# Reading a nanobody interface on a thioredoxin-like protein

The target is a thioredoxin-like fold domain-containing protein: MTKQNIKVLGSGCATCETLYNKVLAVAKEIEPTTEVEYSTDISKIVELGAMSSPVFAINDKIITAGRIPDDEEIKTAILENSKI

The starting binder is a nanobody: QVQLVESGGGLVQAEGSLRLSCLVSGDDSNFLFMGWYRQAPGKQREFVARILKSGKTMYADSVRGRFTISKDNSKKTLYLQMGSLQPEDTAVYYCRLLLKGNYWGQGTQVTVSS

Modelled complex:
Amino acid sequence: MTKQNIKVLGSGCATCETLYNKVLAVAKEIEPTTEVEYSTDISKIVELGAMSSPVFAINDKIITAGRIPDDEEIKTAILENSKI
Amino acid sequence: QVQLVESGGGLVQAEGSLRLSCLVSGDDSNFLFMGWYRQAPGKQREFVARILKSGKTMYADSVRGRFTISKDNSKKTLYLQMGSLQPEDTAVYYCRLLLKGNYWGQGTQVTVSS
Repeated sequence: MTKQNIKVLGSGCATCETLYNKVLAVAKEIEPTTEVEYSTDISKIVELGAMSSPVFAINDKIITAGRIPDDEEIKTAILENSKI
Repeated sequence: QVQLVESGGGLVQAEGSLRLSCLVSGDDSNFLFMGWYRQAPGKQREFVARILKSGKTMYADSVRGRFTISKDNSKKTLYLQMGSLQPEDTAVYYCRLLLKGNYWGQGTQVTVSS
């Protein structure tokens, strides 16, 4: 069945970790068993076609790059792009 | 406080149709989404469909084109119109409302015979 992939890509800096924690908190509000991938592999950022970090992506679609969206933006993105 | 009551489940032959209803009692004015999930015997509960406050809808790949979610605000009822039913759609179907809290109905059994 369909596996949903919510991920945060970045360098491991404080901004990247902040984004990850925000995305994880919102995702778990929607579905407590949800996992969010966090990766510091820069090649993944390049593979998605992103020009900035951190990257918030859902099912390989870039939602934001180079900034931290607020909670409402994260919530909307997950609800519109993920089947959890 | 919010309560959800599903109805409309039952036994239907393959290629048949059913409409599930979910009556909402209580204040649902600030909901994030309403939706349907299902759980087949021995499997994890899975997403079926959701409708957002904006009216935007989303469907699991396995039901896209066959199922339609809708909401009648005047009746405070969420619907799932299920068409072209297959034995694989056999499950308990749950209505869900996400607000400040997470609300689930009791579930309604849908059984699709071949």

The site combines the target's C-terminal helix and tail, from Lys75 to Ile84, with the stretch around Glu29 and Ile30 and its N-terminus. Numbering is sequential along each chain, with no antibody scheme. All structures and binding changes here are computed, and none is confirmed by measurement.

The binder's CDR1 lays Leu32 against target Lys75 and Phe33 against target Leu79. In CDR2, Arg50 hydrogen-bonds to the target backbone at Leu79, Ser82 and Ile84, while Leu52, Lys56 and Met58 gather around target Glu80. CDR3's Arg96 reaches the backbone of target Ile30, and framework residues Tyr37, Phe47 and Asp61 hold the tail. Each round modifies the best design so far, called the reference, and is compared with it.

## 1. p.Leu98Phe

With p.Leu98Phe in CDR3, the prediction is a probable improvement in binding. The leucine only grazes target Glu29 and Ile30, whereas the phenylalanine rests against target Lys75 and Leu79. The larger ring plausibly reaches nonpolar surface on the helix that leucine misses. This variant becomes the reference.

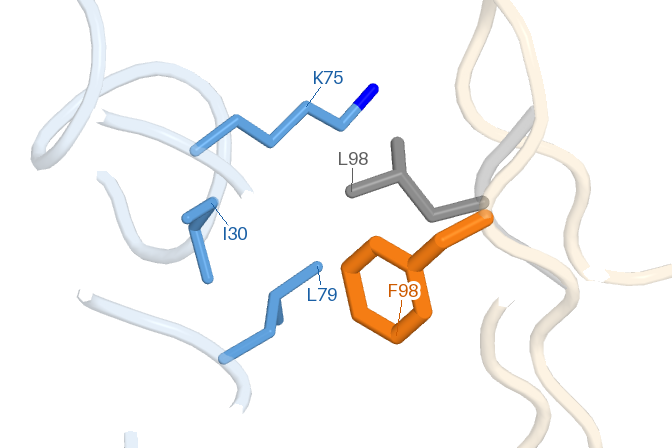
The p.Leu98Phe site, with the old binder laid onto the new pose, shows the old side chain in gray, the new in orange, and target Ile30, Lys75 and Leu79 in blue. In every panel, a dashed line is a polar contact in that particular model; a bond that most other predictions lack is treated as absent in the text.

## 2. p.Met58Gln

If p.Met58Gln is introduced into CDR2, binding is predicted to weaken sharply. Methionine lies along target Glu80, Asn81, Ser82 and Lys83; glutamine instead hydrogen-bonds to the backbone of target Leu79. Binder Arg50 loses its hold on that leucine, and binder Tyr37 its packing against target Ile84. The new bond apparently cannot repay these losses, and Met58 stays.

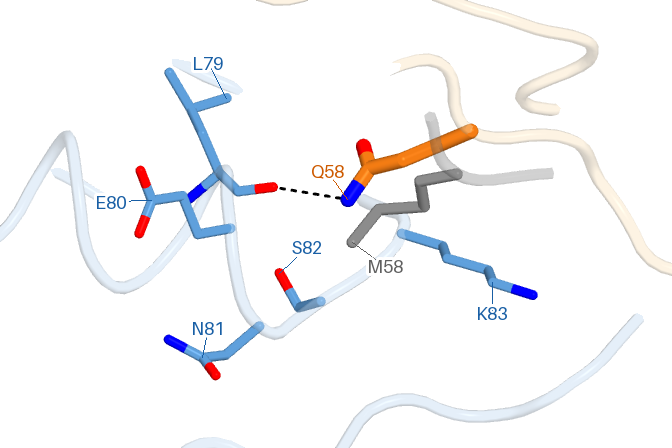
The p.Met58Gln replacement is shown beside target residues Leu79 through Lys83.

## 3. p.Gly101Ile

The binder is modified through p.Gly101Ile in CDR3, and its predicted affinity falls. Glycine just brushes target Lys75, and isoleucine finds no lasting partner. The contacts explain little, though a branched residue may restrict a loop that needs glycine's freedom. Gly101 is retained.

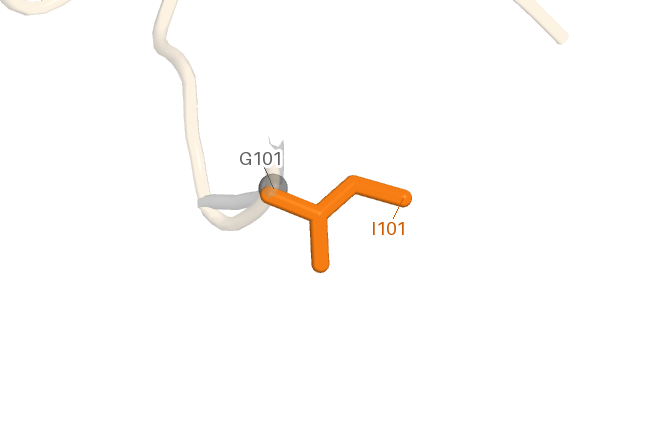
The p.Gly101Ile site is shown with the old binder superimposed on the new pose.

## 4. p.Leu32Asp

When introduced into CDR1, p.Leu32Asp improves computed binding. In the current reference, Leu32 no longer touches the target consistently, and neither does the aspartate, so direct contacts do not explain the gain. A polar residue may simply suit a position outside the interface. The reference now carries Asp32 and Phe98.

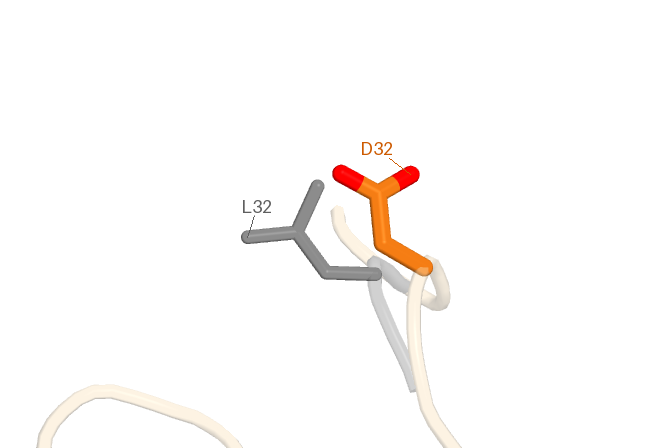
The old and new side chains of p.Leu32Asp are shown.

## 5. p.Met58Gly

Given p.Met58Gly, the binder is expected to bind far worse. Glycine removes the CDR2 side chain that covers target Glu80, Asn81 and Lys83, and the variant cannot be placed reliably on the target. Lost packing and a looser backbone are both plausible causes. The reference stands.

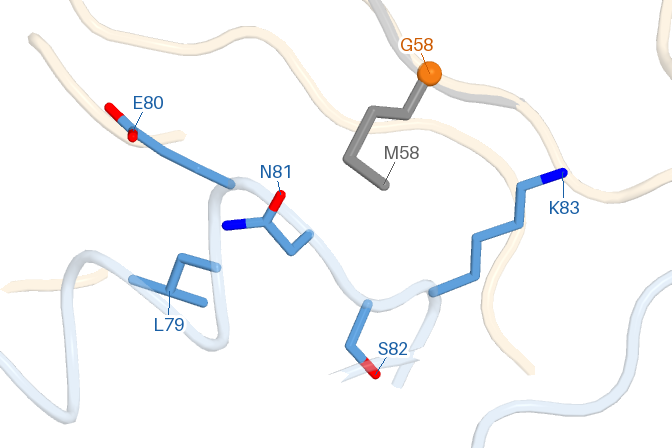
The p.Met58Gly variant is laid onto the earlier design's pose, beside target Leu79 through Lys83.

## 6. p.Met58Tyr

For p.Met58Tyr, the prediction is a probable severe impairment of binding. Methionine's fit against target Glu80, Asn81 and Lys83 gives way to a complex too uncertain to read. A rigid ring may be unable to follow this surface as a flexible thioether does, and the replacement is dropped.

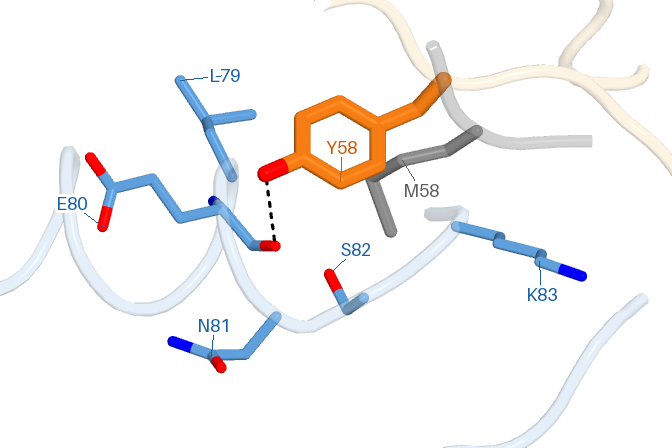
The p.Met58Tyr replacement appears with target Leu79 through Lys83.

## 7. p.Phe98Glu

If p.Phe98Glu is introduced into CDR3, modelled binding weakens greatly. The reference ring leans on target Leu79, while the glutamate variant has no trustworthy placement. A carboxylate is costly to strip of water and is presumably a poor partner for that leucine. Phe98 remains.

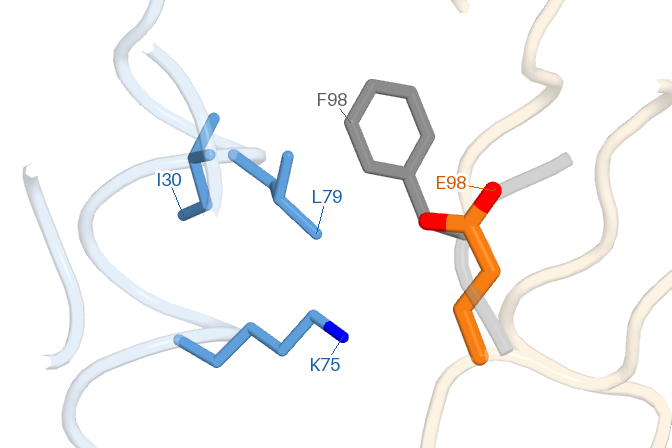
The p.Phe98Glu replacement is drawn with target Ile30, Lys75 and Leu79.

## 8. p.Thr57Leu

Through p.Thr57Leu the binder's CDR2 is altered, and its predicted affinity holds about steady. Neither residue keeps contact with the target. Although it neighbors binder Met58, this side chain probably points away from the interface. The reference keeps threonine.

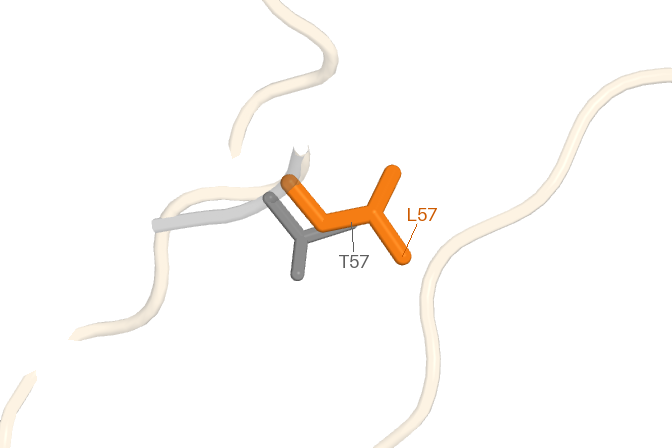
The p.Thr57Leu site is seen in close-up.

## 9. p.Met58Glu

Introduced into this binder, p.Met58Glu greatly impairs predicted binding. Glutamate forms a salt bridge with target Lys83 in place of methionine's packing on target Glu80, Asn81 and Lys83. Binder Leu52 gains contact with target Leu79, but binder Phe33 leaves target Glu80. Hydrogen bonds from binder Tyr59 to target Lys83 and from binder Arg96 to target Glu29 also disappear. Pairing the charges seems a poor exchange for the wider fit, and the variant is set aside.

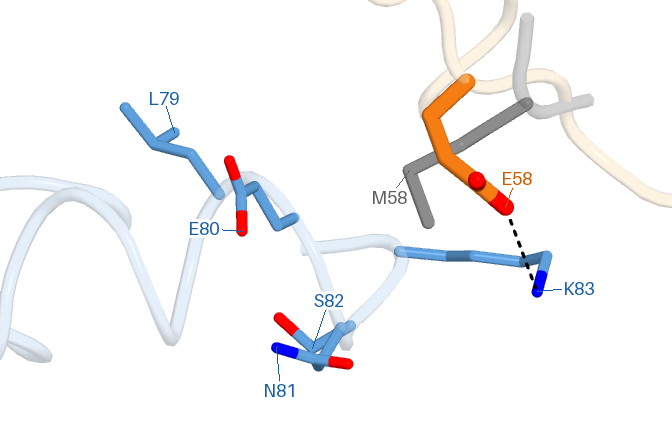
Target Leu79 through Lys83 are drawn around p.Met58Glu.

## 10. p.Lys53Tyr

If the binder is given p.Lys53Tyr in CDR2, it is expected to bind worse. Neither side chain engages the target steadily, so the contacts offer no explanation. Losing a positive charge in the vicinity of target Glu80 might weaken a longer-range attraction. Lys53 is kept.

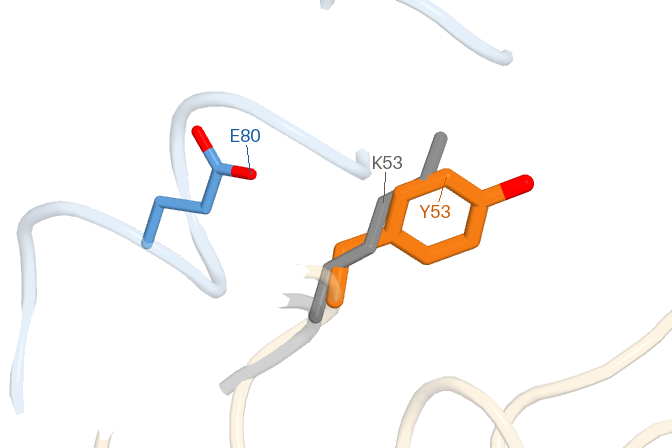
The p.Lys53Tyr replacement is shown with target Glu80.

## 11. p.Met58Gln

For p.Met58Gln, now in the binder carrying Asp32, the computed verdict is a probable large loss of binding. Glutamine hydrogen-bonds to the backbone of target Leu79 and Glu80, but methionine's packing is gone, and binder Tyr37 again stops resting on target Ile84. As in round 2, polar bonds appear not to substitute for that packing. The reference is unchanged.

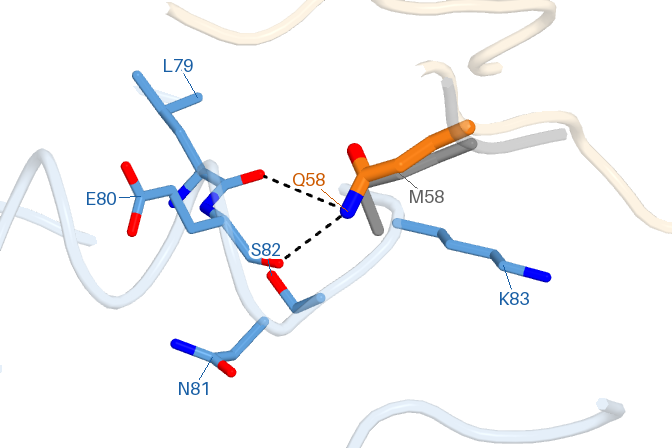
The p.Met58Gln site is viewed alongside target Leu79 through Lys83.

## 12. p.Leu99Ser

If p.Leu99Ser is introduced into CDR3, binding is predicted to improve. Both residues hydrogen-bond through their backbone to target Lys75, so the differences lie with the neighbors. Binder Phe98 adds packing against target Ile30 and Lys75, and binder Asn102 moves its hydrogen bond from the backbone of target Glu29 to target Lys75. The smaller serine may let the loop settle closer to the helix. Ser99 joins Asp32 and Phe98 in the reference.

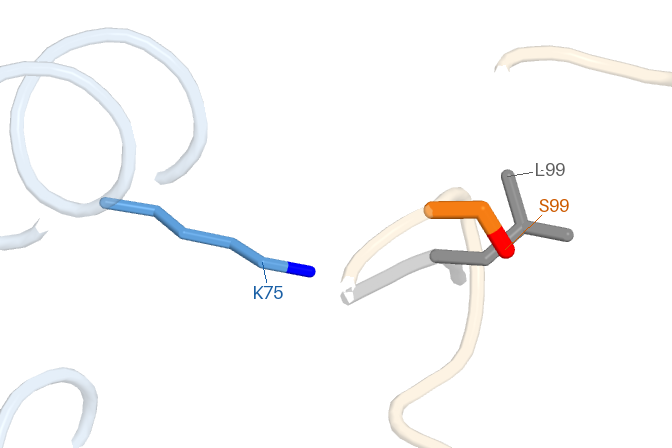
The p.Leu99Ser replacement is drawn beside target Lys75.

## 13. p.Phe98Tyr

The binder is changed through p.Phe98Tyr, and its modelled affinity falls. Phenylalanine touches target Ile30, Lys75 and Leu79, of which tyrosine keeps only Leu79, and binder Asn102 loses its bond to target Lys75. The added hydroxyl probably fits poorly in this largely nonpolar patch and shifts the ring. Phenylalanine stays.

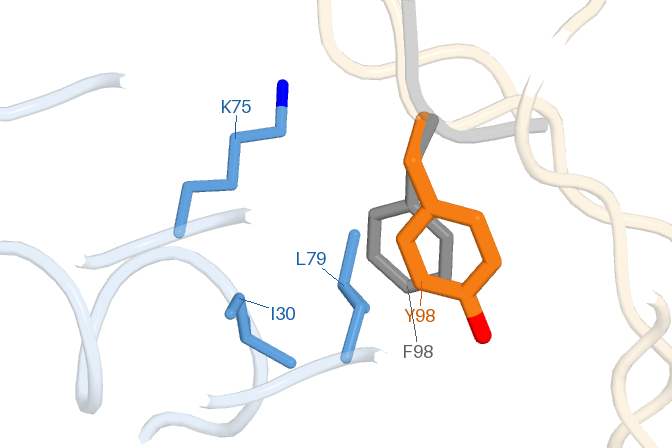
Target Ile30, Lys75 and Leu79 are shown with p.Phe98Tyr.

## 14. p.Tyr59Lys

When introduced into CDR2, p.Tyr59Lys has essentially no effect on predicted binding. This position hydrogen-bonds to target Lys83 through its main chain, which lysine does too, so the side chain seems to matter little. The replacement is not carried forward.

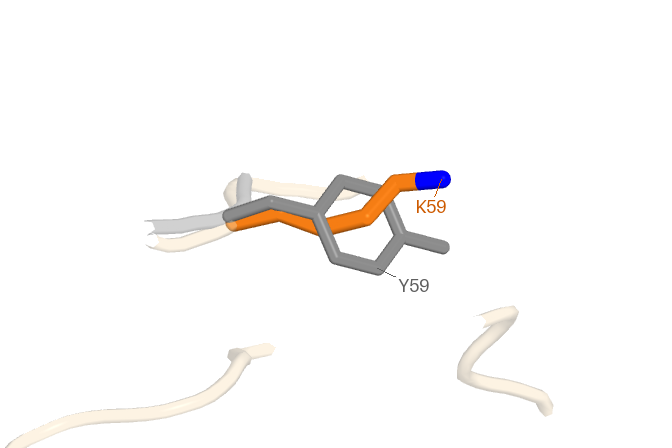
The side chains exchanged in p.Tyr59Lys are shown.

## 15. p.Leu52Tyr

Given p.Leu52Tyr in CDR2, the binder is expected to bind much worse. Leucine sits against target Glu80, and with tyrosine no dependable binding arrangement emerges. The longer, rigid side chain may crowd the end of the target helix, although no clash can be established. Leu52 is retained.

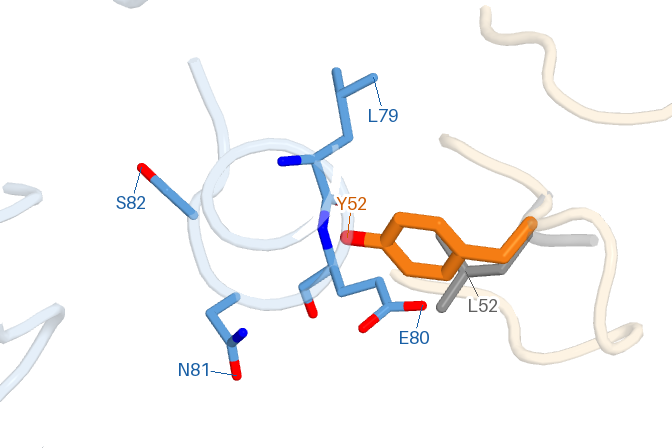
The p.Leu52Tyr variant is superimposed on the earlier design's pose, with target Leu79 through Ser82.

## 16. p.Asn102Tyr

With p.Asn102Tyr in CDR3, the predicted effect on binding is probably a wash. Asparagine's hydrogen bond to target Lys75 is traded for ring packing on target Glu29, Ile30 and Lys75. Meanwhile, binder Arg45 loses its salt bridge to target Glu31, and binder Phe98 comes off target Lys75. Gains and losses seem to cancel, and Asn102 remains.

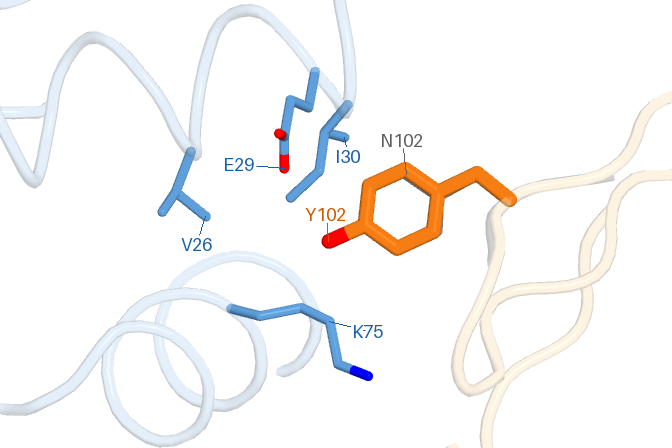
The p.Asn102Tyr replacement appears with target Val26, Glu29, Ile30 and Lys75.

## 17. p.Tyr59Asn

If p.Tyr59Asn is introduced, computed binding stays about the same. The main-chain bond to target Lys83 survives, as it does in round 14. Binder Phe47 gains contact with target Ile84, and binder Arg64 no longer sits near the like charge of target Lys83, but neither change brings an evident advantage. The reference keeps Tyr59.

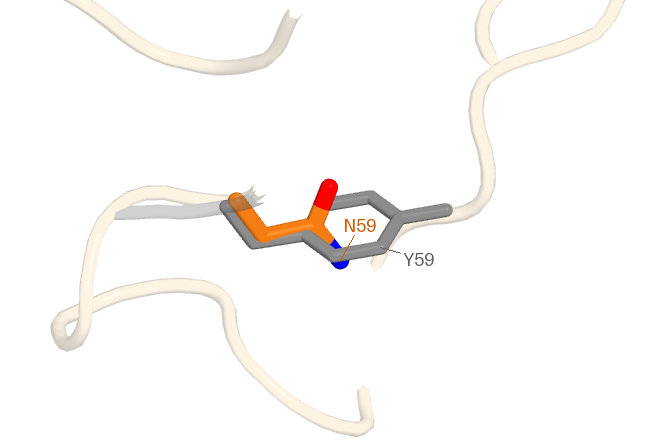
The p.Tyr59Asn site is shown with both side chains.

## The resulting binder and what the target favors

The best design is p.Leu32Asp + p.Leu98Phe + p.Leu99Ser. Its interface is modelled with confidence, and it is predicted to bind far better than the starting nanobody.

Its sequence is: QVQLVESGGGLVQAEGSLRLSCLVSGDDSNFDFMGWYRQAPGKQREFVARILKSGKTMYADSVRGRFTISKDNSKKTLYLQMGSLQPEDTAVYYCRLFSKGNYWGQGTQVTVSS

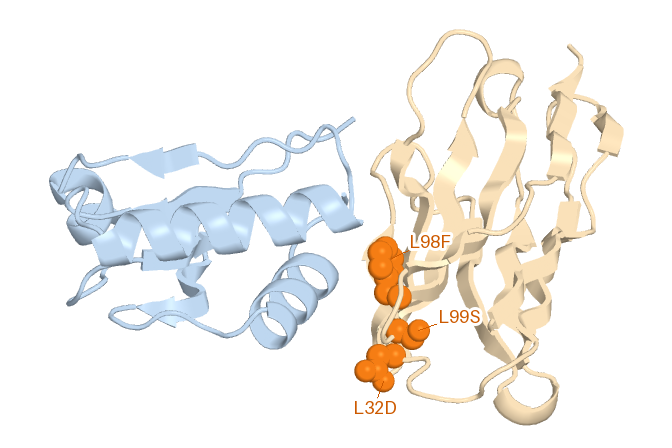
The whole final complex shows the target in pale blue and the binder in pale orange, with the side chains of p.Leu32Asp + p.Leu98Phe + p.Leu99Ser as orange spheres.

The predictions favor a binder that covers the target's C-terminal helix with nonpolar side chains and secures its tail with polar bonds. Binder Phe33 lies on target Thr76, Leu79 and Glu80, and binder Phe98 spans target Ile30, Lys75 and Leu79. Around them, binder Tyr37, Arg50 and Arg96 bond to the target backbone, while binder Asp61 and Arg45 pair with target Lys83 and Glu31, respectively. Of these positions only 98 is varied, so the importance of the others is inferred from structure.

On the binder, the predictions prefer a plain aromatic ring at 98, serine at 99 and glycine at 101, with leucine at 52 and methionine at 58. Met58 is not among the final model's steady contacts, yet every replacement tried there is predicted to be far worse. Aspartate at 32 and lysine at 53 are favored without lasting contact, while 57, 59 and 102 tolerate the replacements tried. The predictions argue against polar groups at 98, a bulky ring at 52, and giving up methionine at 58, even for a new hydrogen bond or salt bridge.